# A nanobody against a phage integrase domain

Our target is a protein from Lactobacillales that contains a phage integrase N-terminal SAM-like domain. The site we are looking at is the acidic end of one helix, the loop that follows it, and a partly hydrophobic face of a neighbouring helix.

Here is the target: MQLEQLVKEYLLELKLENYSKRTIETYRQHINKFISFYKEEIDTDLDIDNISKIHYKLFISQLLDNSLRATYINAILKSNKALWNYLVLERVLKTSPMDSIKLLKEDKQTLTTFKQGNKEYVKCLENGHLFRC

And here is the starting binder, a nanobody of 114 residues: QVQLVESGGGLVQAEGSLRLSCLVSGDLFSVVAMGWYRQAPGKQREFVARIPPYSPPKYADSVRGRFTISKDNSKKTLYLQMGSLQPEDTAVYYCRLGEFGDYWGQGTQVTVSS

Backbone model:
């Protein structure tokens, strides 16, 4: 089975489940980033039986080499994981090529300052957790 | 670390044949596309042939029917069988791993005399 056809079916399923056009387009763009990578670096034959965890590891390596931020890479990976989980749920595959793919550790970031009384504090974000620097 | 080492170049007469080899270190050999490129003196590097892991090879129009790309996964070696060689095929030939990054070999000289 060819991945591009299965992606069309998945995105239609999201529409039938009343996901917003914006959400569907975001998923399309994130999944298409992997497809473009695969066609360029691996093969134009997108048979799902040939797609494995090594291809996602190479994809992540390329995204990191292009200086994309971990938060953005993780958003791409989450959309791709949702696709493969759908294909496993629909029994198109027995196992996902992404089962062992972990999300990247996100760097600490200063998000904002806030005031408490007359003092100003800095907040940081690490792995989705807000904390006081 | 990925290393690519070409060999098999040399001097050959027109209509002759050569087989180029590219030995590839590391585990990417069987999972990404590989290819051959060439650069003649004073010209830009040009595509020659490409072999994906699962699809048939592709060739530049100038070499189709004369050159054959192949690989041996057990030896991690990419090949270019060059037949019906012409003086216009004179160039430094490079193997390449993938299309992103700079995974190139050092090159091997092919010289075709008339």
């Amino acid at each position: 089975m060819q991945l591009e056809q299965l992606v069309k079916e998945y995105l239609l399923e999201l529409k039938l489940e009343n996901y917003s056009k914006r959400t569907i387009e975001t998923y399309r763009q994130h999944i298409n980033k992997f497809i473009s990578f695969y066609k360029e670096e691996i093969d134009t034959d997108l048979d799902i039986d040939n797609i494995s965890k090594i291809h996602y590891k190479l994809f992540i390596s390329q995204l990191l080499d292009n200086s994309l931020r971990a938060t953005y890479i993780n958003a791409i990976l989450k959309s791709n994981k949702a696709l493969w989980n759908y294909l496993v749920l629909e029994r198109v595959l027995k196992t996902s090529p992404m089962d062992s793919i972990k999300l990247l550790k996100e760097d600490k970031q200063t998000l904002t300052t806030f005031k408490q009384g007359n003092k100003e504090y800095v907040k940081c974000l690490e792995n989705g957790h807000l904390f006081r620097c | 670390q990925v290393q690519l080492v070409e060999s098999g170049g040399g001097l050959v007469q027109a209509e002759g044949s050569l087989r180029l080899s590219c030995l590839v270190s590391g585990d990417l050999f069987s999972v990404v596309a590989m290819g051959w490129y060439r650069q003649a003196p004073g010209k830009q590097r040009e595509f020659v042939a490409r072999i994906p892991p699962y699809s048939p090879p592709k060739y530049a129009d100038s070499v189709r029917g004369r050159f054959t790309i192949s690989k041996d996964n057990s030896k991690k070696t990419l090949y270019l069988q060059m037949g019906s060689l012409q003086p216009e095929d004179t160039a430094v030939y490079y193997c390449r791993l993938g299309e992103f990054g700079d995974y190139w070999g050092q090159g091997t000289q092919v010289t075709v005399s008339s």

We number each chain sequentially, with no antibody numbering scheme. Every structure and every change in binding comes from computation, not experiment.

At the start, the binder's CDR3 loop lies against target Glu40 and Glu41, and CDR2 gathers around target Asp43. CDR1 reaches from target Glu41 and Ile42 across to Ile54 and Leu58. We compare each candidate with the baseline, the best design so far.

## The acidic helix end and its loop

We begin with A33R+F100S. Binder Ala33 makes a backbone-to-backbone hydrogen bond with target Glu41. Binder Phe100 rests against target Glu40, Glu41 and Gln62, and its backbone bonds to Glu41. With these mutations, the binder appears in the prediction to bind more tightly, and this becomes our baseline.

Arg33 now hydrogen-bonds to the backbone of target Lys39 and Glu40, while binder Arg50 loses its bond to Glu40. Ser100 keeps the backbone bond to Glu41 and adds one from its side chain. Hydrogen-bond donors plausibly suit this acidic helix end, though we cannot divide the credit between the mutations.

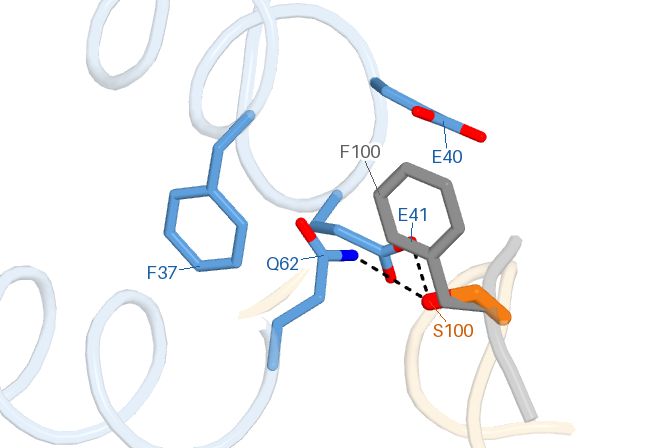
F100S, with the old side chain in gray, the new one in orange, and target Phe37, Glu40, Glu41 and Gln62 in blue. These views use one predicted model apiece and draw its polar contacts as dashes; the description keeps to bonds found in a majority of the models.

Next, S55G+S100L replaces two serines that each bond through both backbone and side chain, Ser55 to target Asp43 and Ser100 to target Glu41. If this pair goes ahead, the baseline is predicted to be the better binder by far, so we keep both serines.

Gly55 only grazes Asp43, and binder Pro53 and Tyr54 stop packing against it. Leu100 touches target Phe37, Glu40, Glu41 and Gln62, but bonds only through its backbone. The added packing apparently cannot make up for the lost hydrogen bonds.

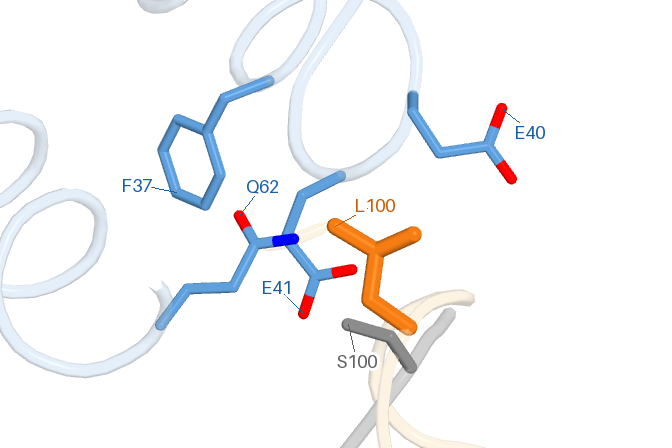
S100L beside target Phe37, Glu40, Glu41 and Gln62.

## Where CDR1 meets the hydrophobic face

Now take V31L+Y54P. Binder Val31 touches target Ile54, and its backbone bonds to His55. Binder Tyr54 lies against target Asp43 and Asn50, with a backbone bond to Asp43. Predicted binding is sharply down against the baseline, and we drop the pair.

The candidate has no reliable pose to inspect. Proline lacks a backbone NH to offer Asp43, which could matter, but the larger leucine may contribute too.

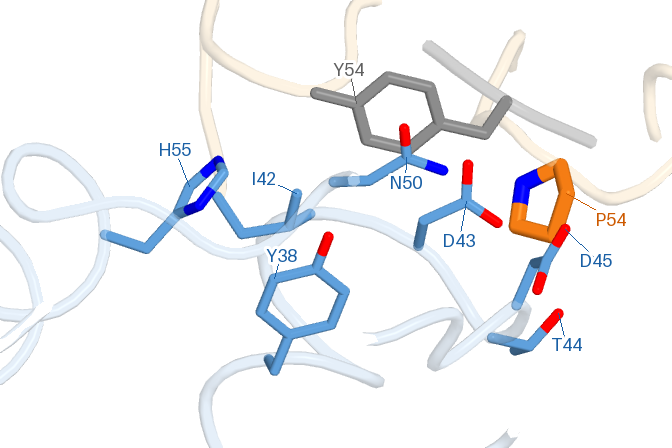
Y54P laid onto the baseline pose, with target residues including Asp43, Asp45 and Asn50.

What about V32Y? Binder Val32 only brushes target Glu41, Ile42 and Leu58. With tyrosine here, the modelled binder holds the target far less firmly, so the baseline stays.

No dependable pose emerges. The ring may be hard to accommodate in this sequence, but we have no contacts to confirm that.

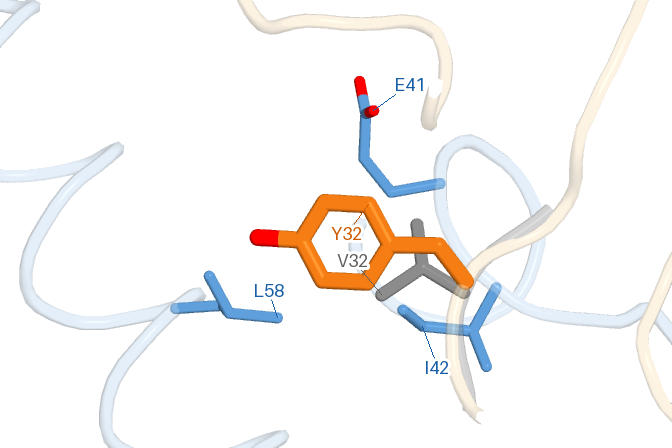
V32Y laid onto the baseline pose, beside target Glu41, Ile42 and Leu58.

V32Y+S100N replaces that same lightly touching valine, together with the serine that bonds to target Glu41. With both mutations, the predicted complex seems more tightly bound, and we carry both forward.

Tyr32 packs against target Glu41, Ile42 and Leu58. Asn100 hydrogen-bonds to both Glu40 and Glu41, packs against Glu41 and keeps the backbone bond, while binder Val31 loses its bond to His55. Only Asn100 separates this candidate from the previous one, so its wider bonding may steady a pose in which the ring fits.

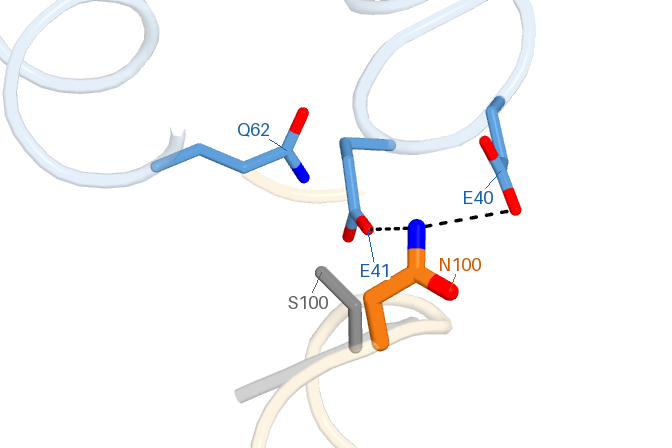
S100N beside target Glu40, Glu41 and Gln62.

## Along the stretch from Lys39 to Asp43

In CDR2, Y54A+S55P changes two residues whose backbones bond to target Asp43. Ser55 also bonds to it through its hydroxyl, and Tyr54 packs against it and Asn50. With this pair, the binder is expected to bind much less tightly, and we set it aside.

The binder cannot be placed with confidence. Proline removes both of position 55's hydrogen-bond donors, a likely cost, although the loss of the ring comes with it.

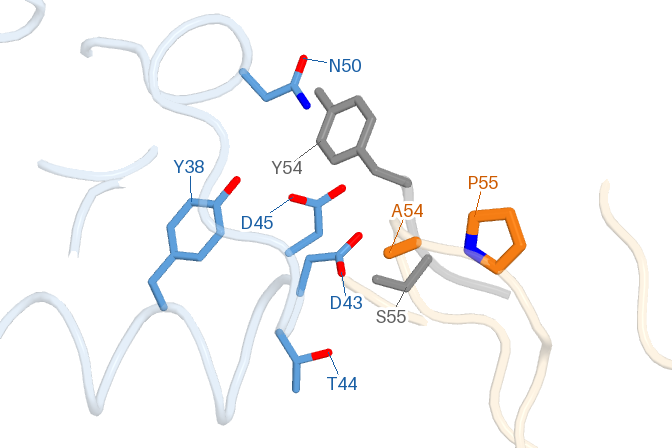
Y54A+S55P laid onto the baseline pose, with target residues including Asp43, Thr44 and Asn50.

Over in CDR3 we have E99M+N100S. Binder Glu99 leans on target Glu40 and bonds to Glu41 through its backbone, and Asn100 bonds to both glutamates. The modelled binder appears to bind about as tightly as before, so the baseline stands.

Met99 reproduces the glutamate's contacts, suggesting that these do not depend on its charge. Ser100 bonds to Glu41 and Gln62, perhaps trading one partner for another. Notice that Tyr32 is tolerated here with Ser100, so it does not strictly require asparagine.

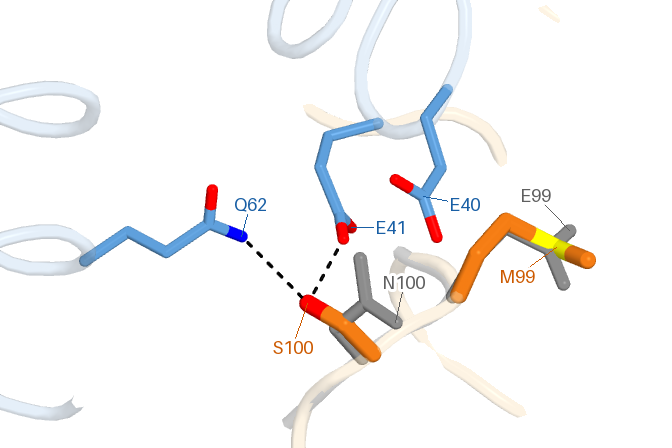
E99M+N100S beside target Glu40, Glu41 and Gln62.

Then comes R33K+Y54T. Binder Arg33 bonds to the backbone of target Lys39, Glu40 and Glu41, while Tyr54 contacts Asp43 and Asn50. If these mutations go ahead, the baseline is predicted to be roughly matched, and we do not adopt them.

Lys33 preserves the arginine's bonds and also touches target Ile42. Thr54 keeps the backbone bond to Asp43 and exchanges ring packing for hydrogen bonds to Asp43 and Asp45, which may be an even trade.

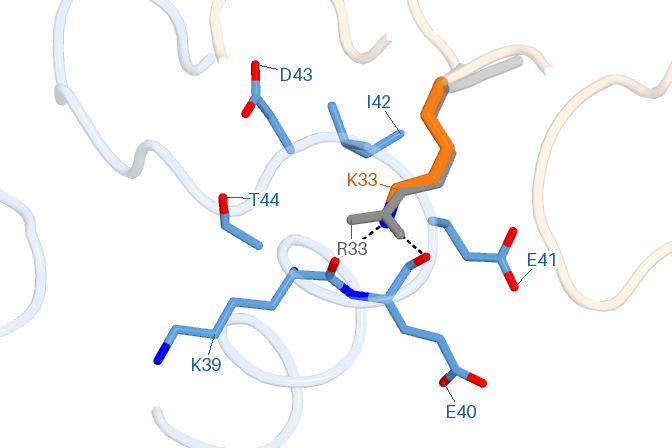
R33K beside the target stretch from Lys39 to Thr44.

Y32H changes the binder ring that lies against target Glu41, Ile42 and Leu58. Computed binding falls far below the baseline, so tyrosine stays.

We get no trustworthy pose. Histidine is smaller and more polar, and may cover the two hydrophobic residues poorly.

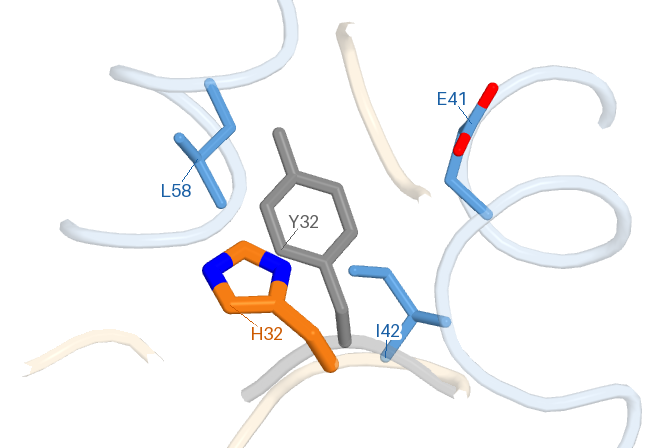
Y32H laid onto the baseline pose, beside target Glu41, Ile42 and Leu58.

S55A removes just the hydroxyl from binder Ser55, which bonds to target Asp43 through both side chain and backbone. In the prediction, the binder holds the target much less firmly, and we keep the serine.

The pose is uncertain, but this mutation isolates position 55. The hydroxyl's bond to the carboxylate probably matters, which also fits the earlier candidates with glycine and proline there.

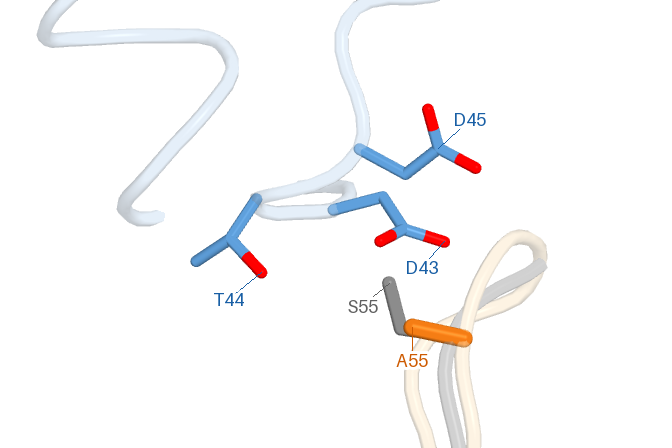
S55A laid onto the baseline pose, beside target Asp43, Thr44 and Asp45.

Consider Y32R+P53Y. Binder Tyr32 covers target Glu41, Ile42 and Leu58, and Pro53 sits against Ile42 and Asp43. With this pair, the computed complex seems far more loosely bound, and neither mutation is kept.

There is no reliable arrangement to read. A charge beside hydrophobic residues could be responsible, as could a bulky ring replacing the compact, rigid proline.

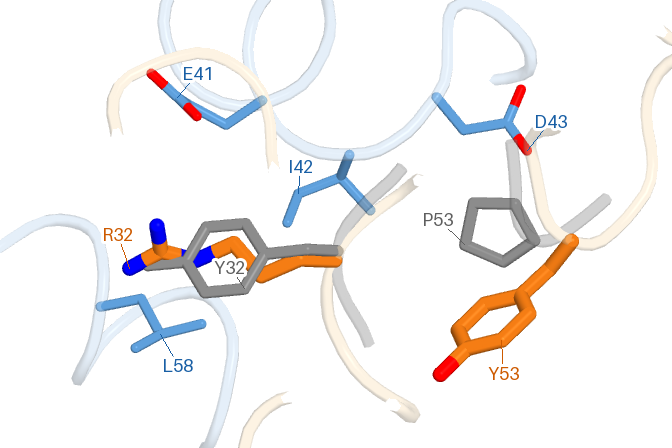
Y32R+P53Y laid onto the baseline pose, beside target Glu41, Ile42, Asp43 and Leu58.

Now R33K comes by itself, replacing the arginine that bonds to the target backbone from Lys39 to Glu41. The binder is expected to bind far less tightly, so arginine remains.

No convincing pose is found, although lysine makes the same bonds as arginine when Thr54 accompanies it. Lysine's effect seems to depend on its context, and the contacts do not explain why.

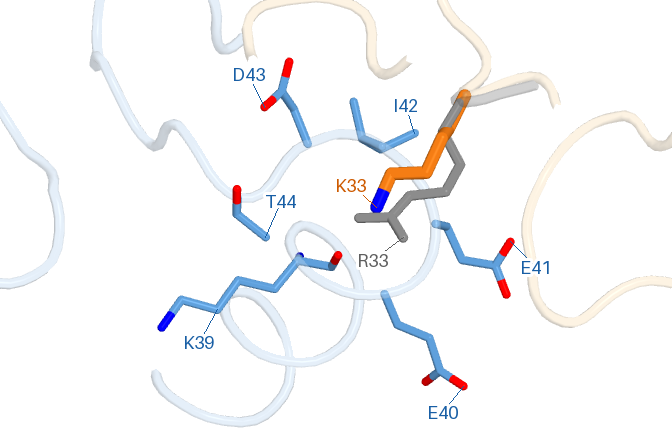
R33K laid onto the baseline pose, beside target Lys39 through Thr44.

P53F+Y54L alters binder Pro53, which touches target Ile42 and Asp43, and Tyr54, which touches Asp43 and Asn50. The modelled binder appears to bind much less tightly, and we stay with the baseline.

Its placement is again unresolved. Losing proline might reshape the turn that presents hydrogen bonds to Asp43, but we cannot separate that from the effect of leucine.

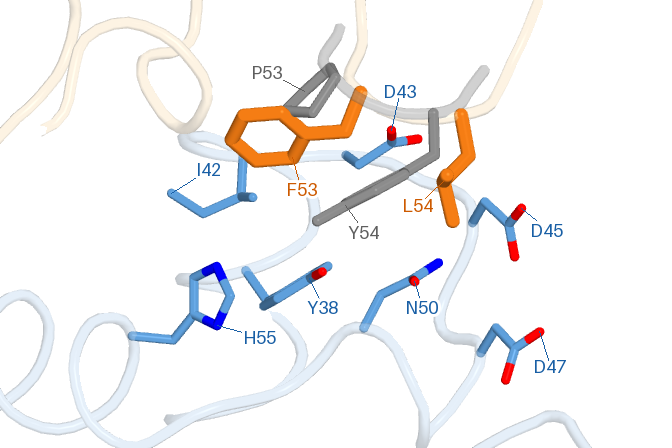
P53F+Y54L laid onto the baseline pose, with target residues including Ile42, Asp43 and Asn50.

## The rim of the interface

S30N changes a CDR1 serine that has no stable contact with the target. If it goes ahead, the baseline is predicted to be outperformed, so this candidate becomes the new baseline.

Asn30 makes no lasting contact either, so the contacts do not explain the gain. An effect on the shape of CDR1 is one possibility.

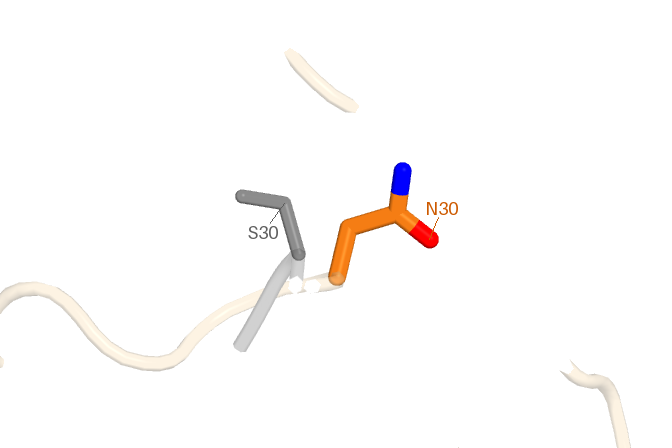
S30N on the binder, with no target residue near enough to draw.

Next door, V31L enlarges the binder valine that rests on target Ile54. Predicted binding is down against the baseline, and we keep valine.

Leu31 still touches Ile54, but binder Leu28 loses its packing against target Leu58. The longer side chain may nudge CDR1 away from that helix.

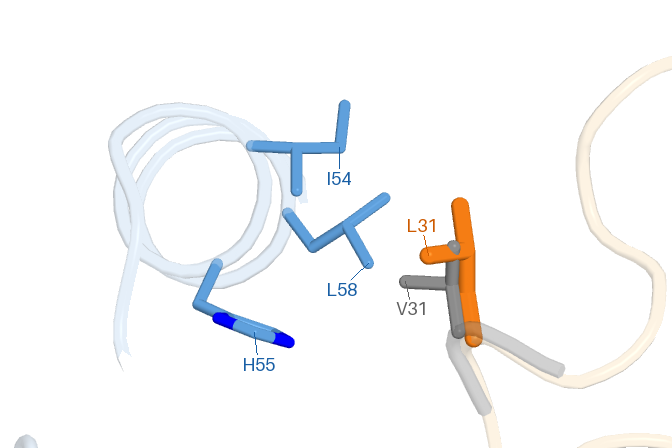
V31L beside target Ile54, His55 and Leu58.

Y54R replaces the binder tyrosine that packs against target Asp43 and Asn50 and bonds to Asp43 through its backbone. The modelled binder holds the target about as firmly, and the baseline is unchanged.

Arg54 keeps the backbone bond and the Asn50 contact, but forms no salt bridge with the nearby aspartates. As with threonine, the backbone bond seems to matter more than the ring.

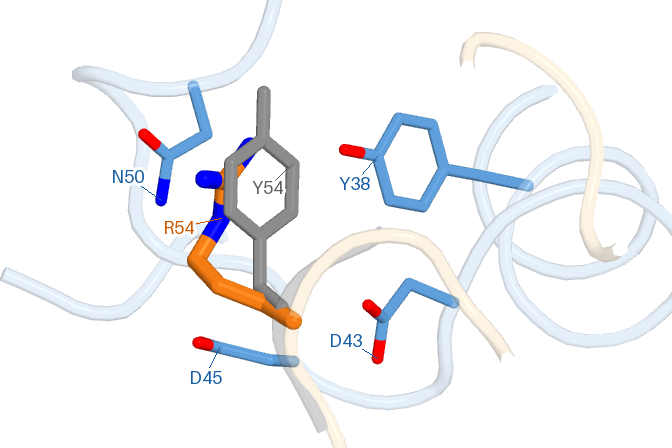
Y54R beside target Tyr38, Asp43, Asp45 and Asn50.

## The interface as a whole

The best design carries S30N+V32Y+A33R+F100N relative to the start. It is predicted to bind far better than the starting nanobody, and its interface is modelled with confidence.

Here is its sequence: QVQLVESGGGLVQAEGSLRLSCLVSGDLFNVYRMGWYRQAPGKQREFVARIPPYSPPKYADSVRGRFTISKDNSKKTLYLQMGSLQPEDTAVYYCRLGENGDYWGQGTQVTVSS

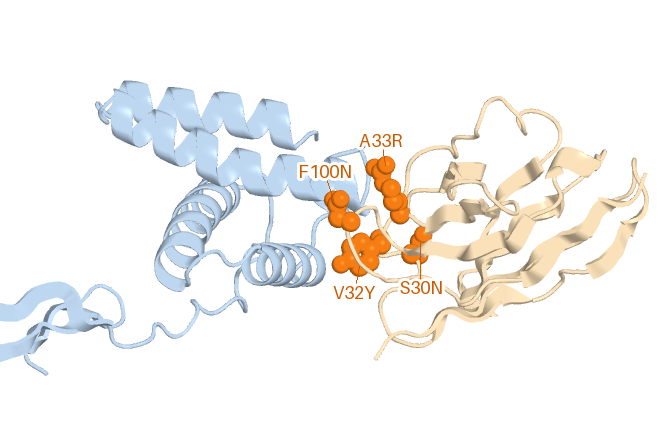
The whole final complex, with the target in pale blue, the binder in pale orange, and side chains that differ from the start as orange spheres.

So what does this target want? At its acidic helix end, the predictions favor hydrogen-bond donors: arginine at binder position 33 for the backbone of Lys39 and Glu40, and a small polar residue, such as asparagine, at 100 for the glutamates. Target Asp43 is held by the backbones of binder residues 54 and 55 and by the Ser55 hydroxyl. Positions 54 and 99 allow some variety, with arginine tolerated at 54, and methionine at 99 alongside Ser100.

On the hydrophobic face, the predictions favor a compact valine at binder position 31 against Ile54, with Leu28 against Leu58. They also favor tyrosine at 32 over Ile42 and Leu58, given a compatible CDR3 such as the one with Asn100.

They argue against removing the Ser55 hydroxyl, lengthening Val31 to leucine, putting histidine at 32, or swapping Arg33 for lysine alone. Replacing Pro53 with an aromatic residue, or putting proline at 54 or 55, also looks unfavorable, though we see those changes only in pairs.